Researcher: The target is a DUF4254 domain-containing protein from Nocardia, possibly just one domain of it. What site does our 64-residue minibinder occupy?

Target sequence: MLRSARALAELHTRRAQVADPILIAEIDCRRGELIDDINEWVERELPGYRTGVALRTDVLGPMVDRMAGSWVAANRAIDRDGARSDTTHKHWYHLAELVDGYTDLVSGVATPPAR

Starting binder: ASIDEIQKYLEIAKLEKKAFELFDRAYKLDEEDEDGDEDIEEEIEELEEEALELLQEARDILAA

Here is the predicted structure of the unmutated complex.
């Protein structure tokens, strides 16, 4: 899982640096493969982790990809527009929402009560 | 084990969110600091510095 998450962050970084739509499509295809790898890893490595509140095998990969992309976008915005720009603030807000989503996803697997 | 990787990525995510909370405080202080108060600017810089340290820690954990 973590190796794929690291690779996704690298792909998002590279995607931000290229403008060629053919290269972008190749990067996005590779992202899709890593998303599938993460989902398959969950199915393989966490089978029957919980009865009734299973970690859904089709959710973690896309979540990790979105978090990696949002993290790269936020850090890129710091470099271009400064830490206090409206653009940077919007990217960090979006990342914080994704972090809450990831936390809820894995807490539902680890601990039953949401609130 | 496999659960350790879930927990490690959660640790990374928590660091990122903590960094956001510090950046958000700095952003709000900057909005309120129309006069460029020296004490407020110093607090903003401290918040941003701490946030960047948390981001570097998150990068280091992911790269490990």

Modeller: Its two helices lie along a mostly helical surface, running from target M1 and W41, past W71 and W92, to the loop carrying R84. Every structure and binding outcome here is computed rather than measured.

Researcher: Binder I6 rests against target M1, W41, L46 and V106, and its backbone hydrogen-bonds to Y102. Binder F20 meets target W92, Y93 and A96. Is predicted binding gained or reduced with I6D/F20I?

Modeller: Greatly reduced, with no reliable placement of the binder. Burying aspartate among hydrophobic side chains is probably costly, though F20I may contribute.

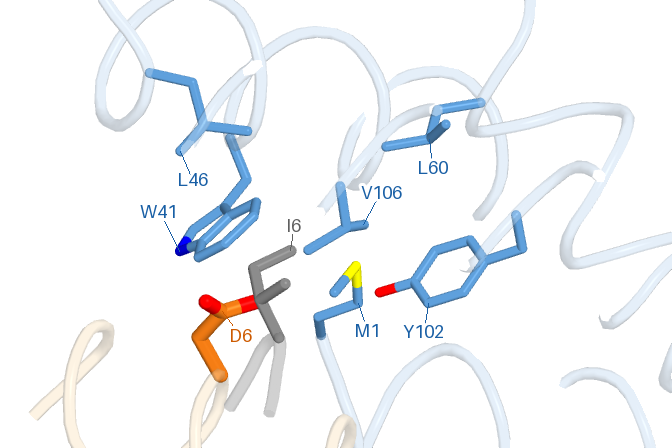
I6D near target M1, W41, L46, L60, Y102 and V106, with the old side chain gray, the new orange and target residues blue. The close-ups each come from a single predicted structure, whose polar contacts are dashed; the text goes by what most predictions agree on, which may be fewer bonds.

Researcher: Binder D30 forms a salt bridge with target R84, while binder R59 lies against target W71 and hydrogen-bonds to N75. Does D30A/R59L improve modelled complementarity?

Modeller: No, predicted binding is about the same. A30 still touches R84, and L59 only grazes W71. Both polar links seem dispensable, perhaps because binder E41 and E48 also pair with R84. The parent sequence stays.

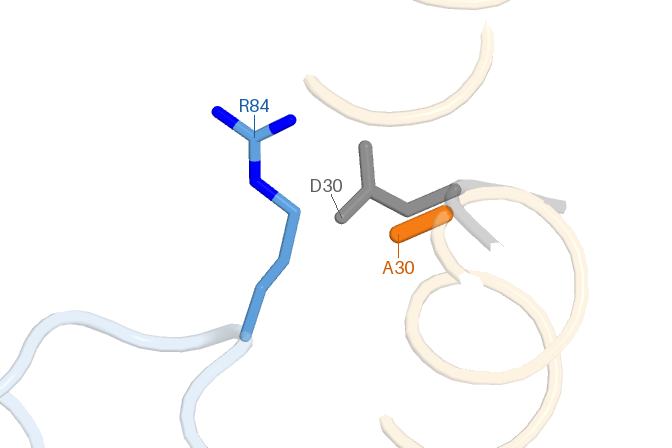
D30A beside target R84.

Researcher: Binder F23 contacts target I78, A83 and W92, and binder E48 pairs with target R84. Is predicted binding preserved, improved or reduced following F23L/E48R?

Modeller: Sharply reduced, leaving no dependable pose. The charge reversal probably repels R84, and leucine may fill the hydrophobic patch less well. Their effects can't be separated.

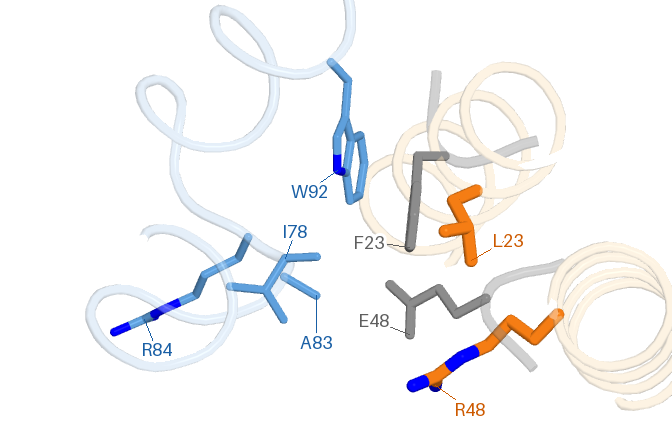
F23L/E48R with target I78, A83, R84 and W92.

Researcher: Binder Y9 nestles among target M1, L2, A5, V64, M67 and Y102. At the binder's tail, A64 brushes target R6. What does Y9I/A64M do to predicted affinity?

Modeller: Reduces it, and the binder's position becomes uncertain. Isoleucine probably can't span the pocket as a ring does, although the tail also changes.

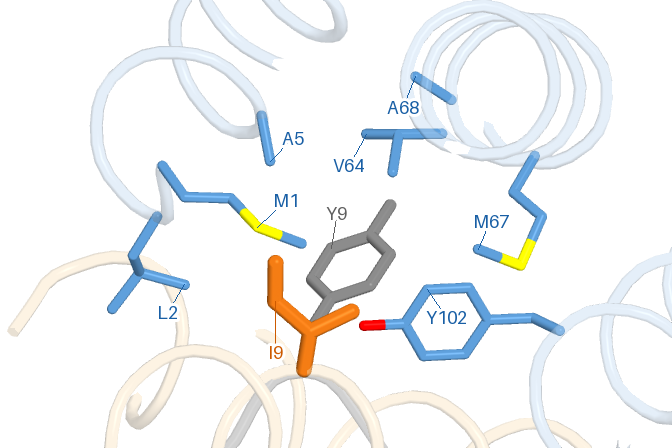
Y9I among target M1, L2, A5, V64, M67, A68 and Y102.

Researcher: Y9F/A63S alters that same pocket residue and binder A63, which skims target R6. Is this variant likely to be stickier?

Modeller: No, it's predicted to be about level. F9 keeps the tyrosine's partners and S63 still skims R6, suggesting that the ring matters more than its hydroxyl. Neither substitution is kept.

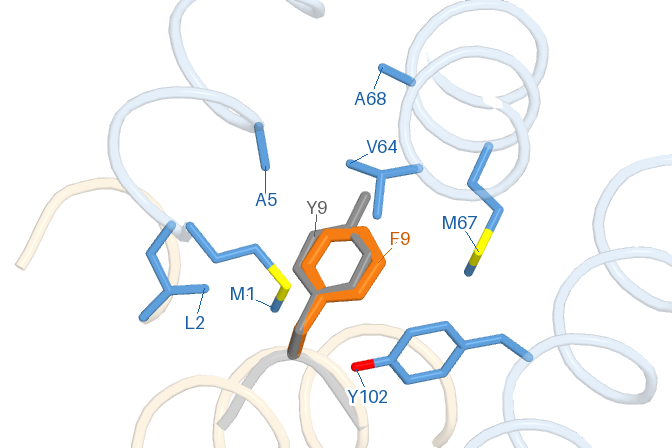
Y9F among target M1, L2, A5, V64, M67, A68 and Y102.

Researcher: Binder K17 touches target V99 and forms a salt bridge with D100. Binder Y27 lies against target R84 and H89 and hydrogen-bonds to D86. Does K17Y/Y27M bring a gain or a reduction?

Modeller: A reduction in predicted binding, without a trustworthy pose. Tyrosine can't supply the charge for D100, and methionine has no hydroxyl for D86. Either loss could matter.

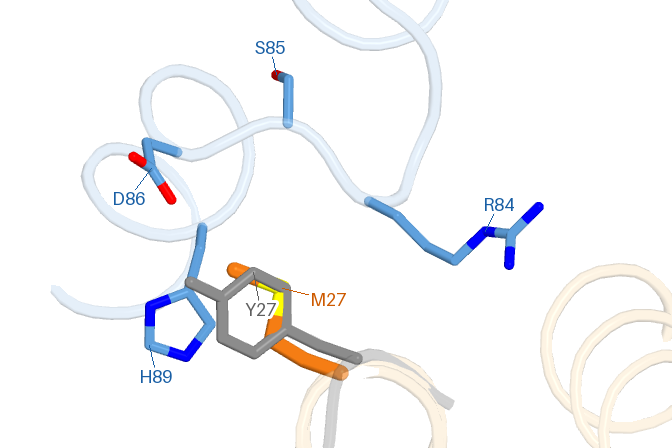
Y27M near target R84, S85, D86 and H89.

Researcher: Binder E16 rests on target W71 and L95, and binder D24 hydrogen-bonds to target H89. Does E16N/D24P improve the modelled fit?

Modeller: No, predicted binding is much worse, and no convincing complex emerges. Proline probably disrupts the first helix, while the shorter asparagine may cover W71 and L95 poorly.

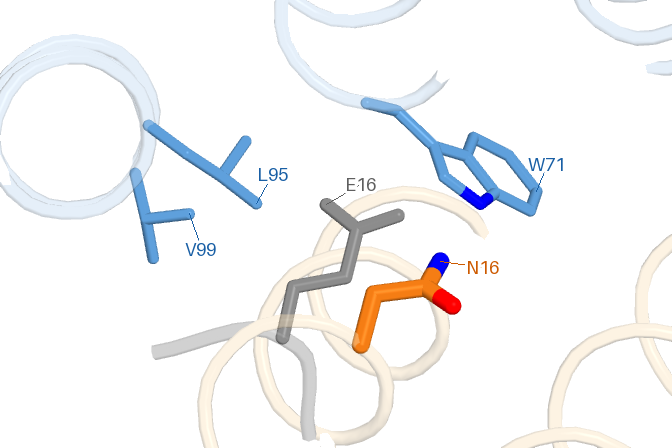
E16N beside target W71, L95 and V99.

Researcher: Y9V/A26V changes the tyrosine in the pocket by target M67 and Y102, plus binder A26, which has no steady contact. Is binding preserved, improved or reduced?

Modeller: Reduced, by prediction, and the pose is unreliable. Both variants with a branched aliphatic residue at 9 fare worse, which suggests a need for a ring, though each carries a second substitution.

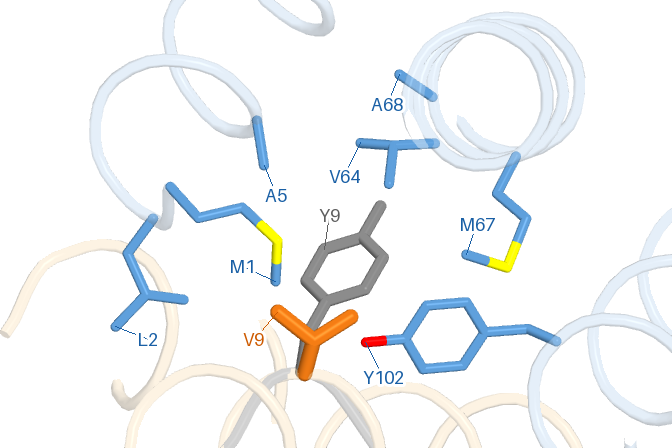
Y9V among target M1, L2, A5, V64, M67, A68 and Y102.

Researcher: Binder S2 touches target W41 and hydrogen-bonds to E45, and binder E16 lies on target W71 and L95. What does S2G/E16W do to affinity?

Modeller: Raises it, according to the prediction. G2 only brushes W41, E45 and L46, while W16 contacts M67 and V99 as well as W71 and L95. The broad indole plausibly suits this hydrophobic patch better than a carboxylate, though S2G may contribute. This becomes the parent sequence.

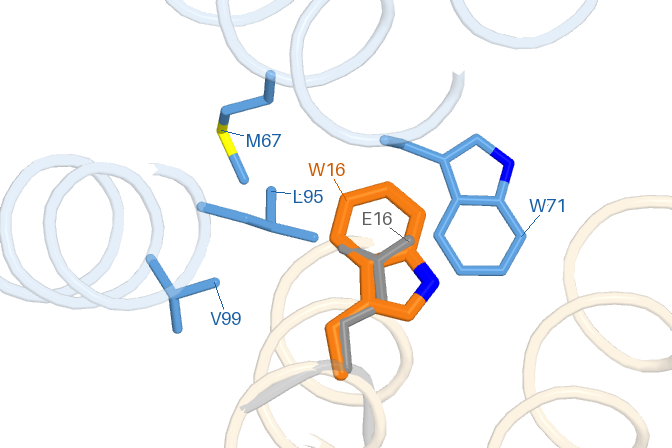
E16W with target M67, W71, L95 and V99.

Researcher: G2M/W16F replaces both new residues, the lightly touching glycine and the tryptophan spanning that patch. Is it likely to be stickier?

Modeller: No, it's predicted to be less sticky. M2 settles against target W41, E45 and L46, and binder Y9 gains a hydrogen bond to the target V64 backbone. However, F16 misses target M67 and V99, and binder L55 loses target W71. Thinner coverage around W71 may outweigh the gains, so G2 and W16 stay.

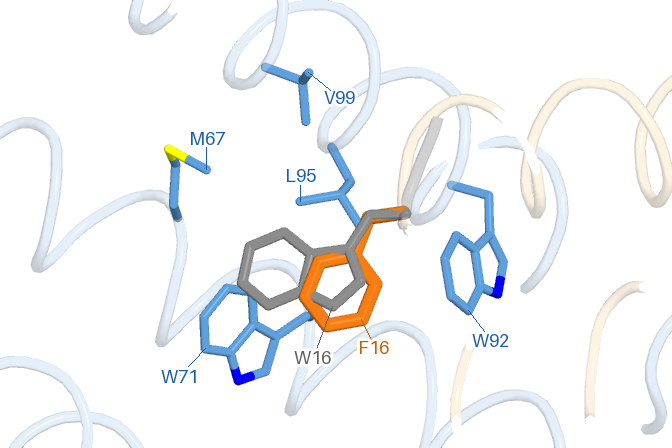
W16F with target M67, W71, W92, L95 and V99.

Researcher: In the parent sequence, binder I3 grazes target L46 and V109, and binder F20 lies on target W92, Y93 and A96. Is binding gained or reduced with I3V/F20Q?

Modeller: Gained, in the prediction. V3 remains peripheral, and Q20 keeps W92 and A96 but loses Y93. The contacts don't explain the improvement, though position 20 evidently needn't be aromatic. Both substitutions join the parent sequence.

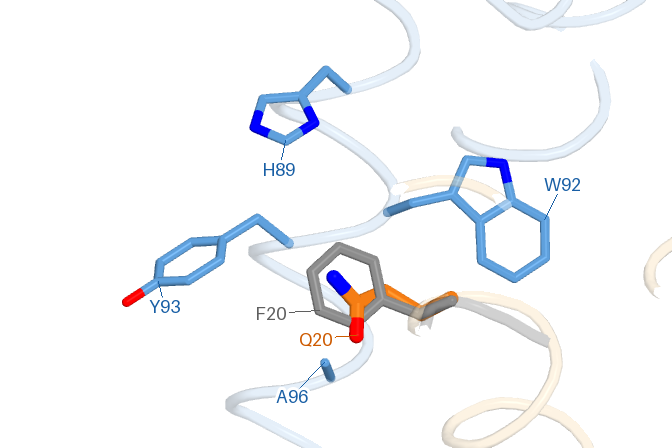
F20Q near target H89, W92, Y93 and A96.

Researcher: Binder K8 leans on target L2, and binder R59 contacts target W71 and hydrogen-bonds to N75. Does K8R/R59S improve complementarity?

Modeller: No, predicted binding is essentially unchanged. R8 still reaches L2, while S59 loses the hydrogen bond and scarcely meets W71. Arginine at 59 again looks optional. The parent sequence stands.

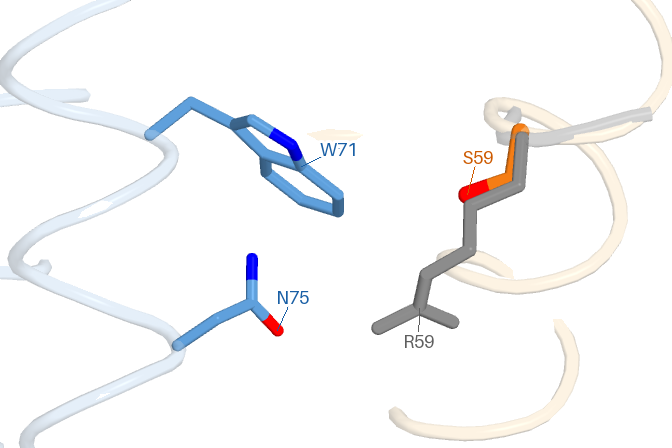
R59S beside target W71 and N75.

Researcher: Binder F23 sits against target I78, A83 and W92, and binder E48 touches target A83 and pairs with R84. Is binding preserved, improved or reduced following F23R/E48S?

Modeller: It's predicted to be reduced. R23 keeps I78 and W92 but loses A83, and S48 makes no lasting contact, although binder D24 now rests on target H89. The lost salt bridge and the charge placed on a hydrophobic patch are both plausible causes.

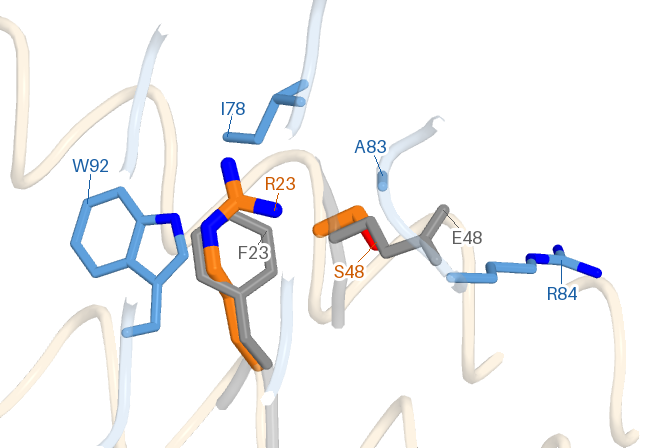
F23R/E48S with target I78, A83, R84 and W92.

Researcher: Binder K17 contacts target V99 and pairs with D100, while binder Y27 hydrogen-bonds to target D86 and touches H89. What does K17R/Y27Q do to affinity?

Modeller: Lowers the predicted affinity. R17 retains its partners and adds A96. Q27 touches and hydrogen-bonds to H89 but gives up D86. Since the salt bridge survives, losing tyrosine's reach to D86 is the likelier cause, though it isn't isolated.

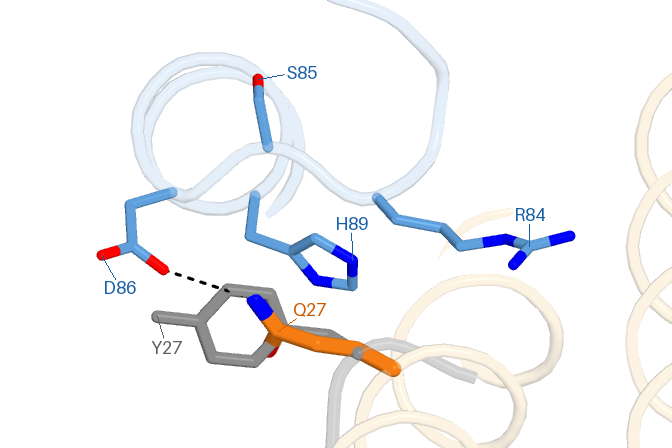
Y27Q near target R84, S85, D86 and H89.

Researcher: K17N/D24N alters that same lysine and binder D24, which now only skims target H89. Is this variant likely to be stickier?

Modeller: No, it's expected to be less sticky. N17 keeps target V99 but loses the D100 salt bridge, and N24 stays marginal. Binder Y27 picks up target R84, while binder W16 loses V99. The missing charge at 17 probably matters most. K17 and D24 stay.

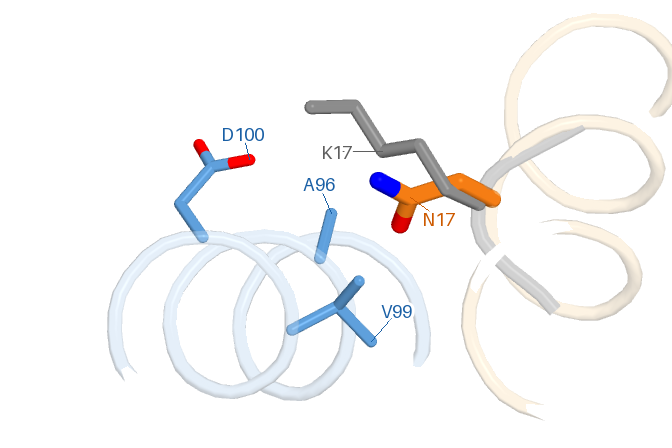
K17N with target A96, V99 and D100.

Researcher: Binder W16 covers target M67, W71, L95 and V99, and binder L55 meets target W71 and W92 from the second helix. Is binding gained or reduced with W16V/L55F?

Modeller: Neither; it's predicted to be about the same. V16 loses M67, while F55 adds N75. Binder I12, A19 and L52 gain target W71, W92 and I78 respectively, and binder K17 loses target V99. Packing from elsewhere may offset the smaller residue at 16. The parent sequence is retained.

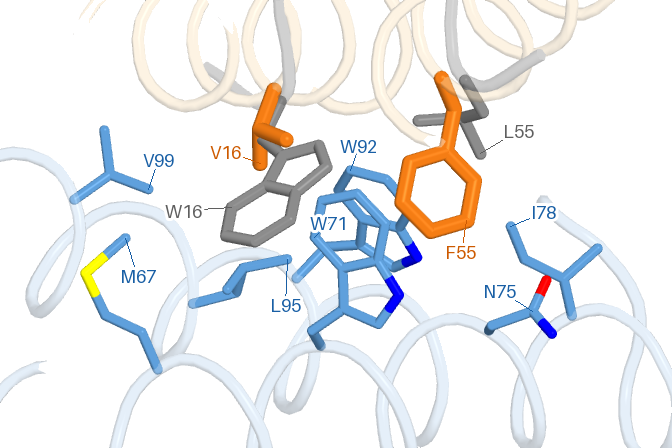
W16V/L55F with target M67, W71, N75, I78, W92, L95 and V99.

Researcher: Binder D24 has only glancing contact with target H89, and binder L55 lies against target W71 and W92. Does D24A/L55N improve complementarity?

Modeller: Yes, predicted binding improves greatly. N55 hydrogen-bonds to W71 and N75 while still touching W92, and A24 remains marginal. Binder A19, L52 and L62 gain target W92, I78 and A5 respectively, while binder K17 loses target V99. The amide probably satisfies polar groups that leucine cannot, and alanine may stabilize the helix, so the credit can't be assigned. Both are carried forward.

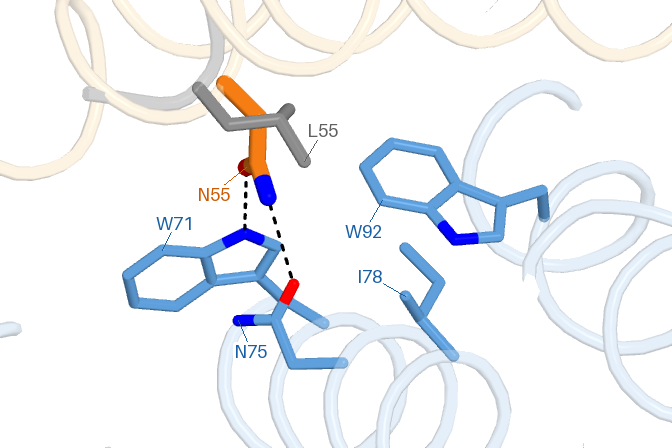
L55N with target W71, N75, I78 and W92.

Researcher: Which design is best overall?

Modeller: That variant, carrying S2G/I3V/E16W/F20Q/D24A/L55N. It has a confidently modelled interface and is predicted to bind far better than the starting binder.

Its sequence is: AGVDEIQKYLEIAKLWKKAQELFARAYKLDEEDEDGDEDIEEEIEELEEEALELNQEARDILAA

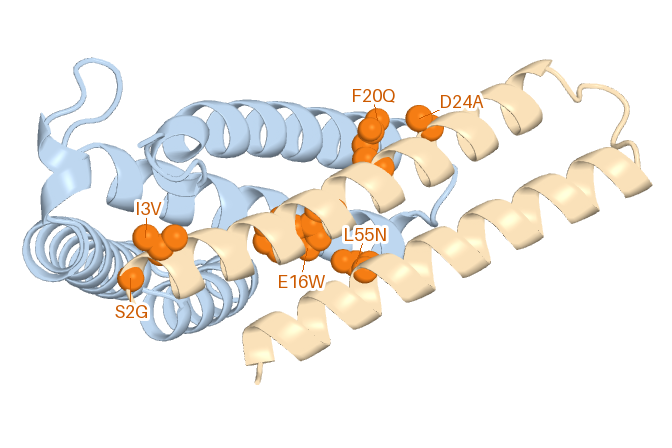
The final complex, with the target pale blue, the binder pale orange and side chains that differ from the start as orange spheres.

Researcher: What does this target want from a binder?

Modeller: The predictions favor hydrophobic side chains along the first helix, supported by well-placed polar ones, though paired substitutions make each assignment an inference. Binder position 6 suits an aliphatic residue near target W41 and V106, and 9 an aromatic ring near target M67 and Y102. Tryptophan at 16 covers the patch around target W71 and L95, although valine is tolerated alongside F55. Phenylalanine at 23 suits target I78 and W92.

The favored polar partners are a positive charge at binder 17 for target D100, tyrosine at 27 for target D86, an acid at 48 for target R84, and asparagine at 55 for target W71 and N75. Binder positions 8, 30, 59 and 63 look tolerant, and glutamine serves at 20.

The predictions argue against a charge at binder 6 or 23, a branched aliphatic residue at 9, a positive residue facing target R84, and proline within the first helix.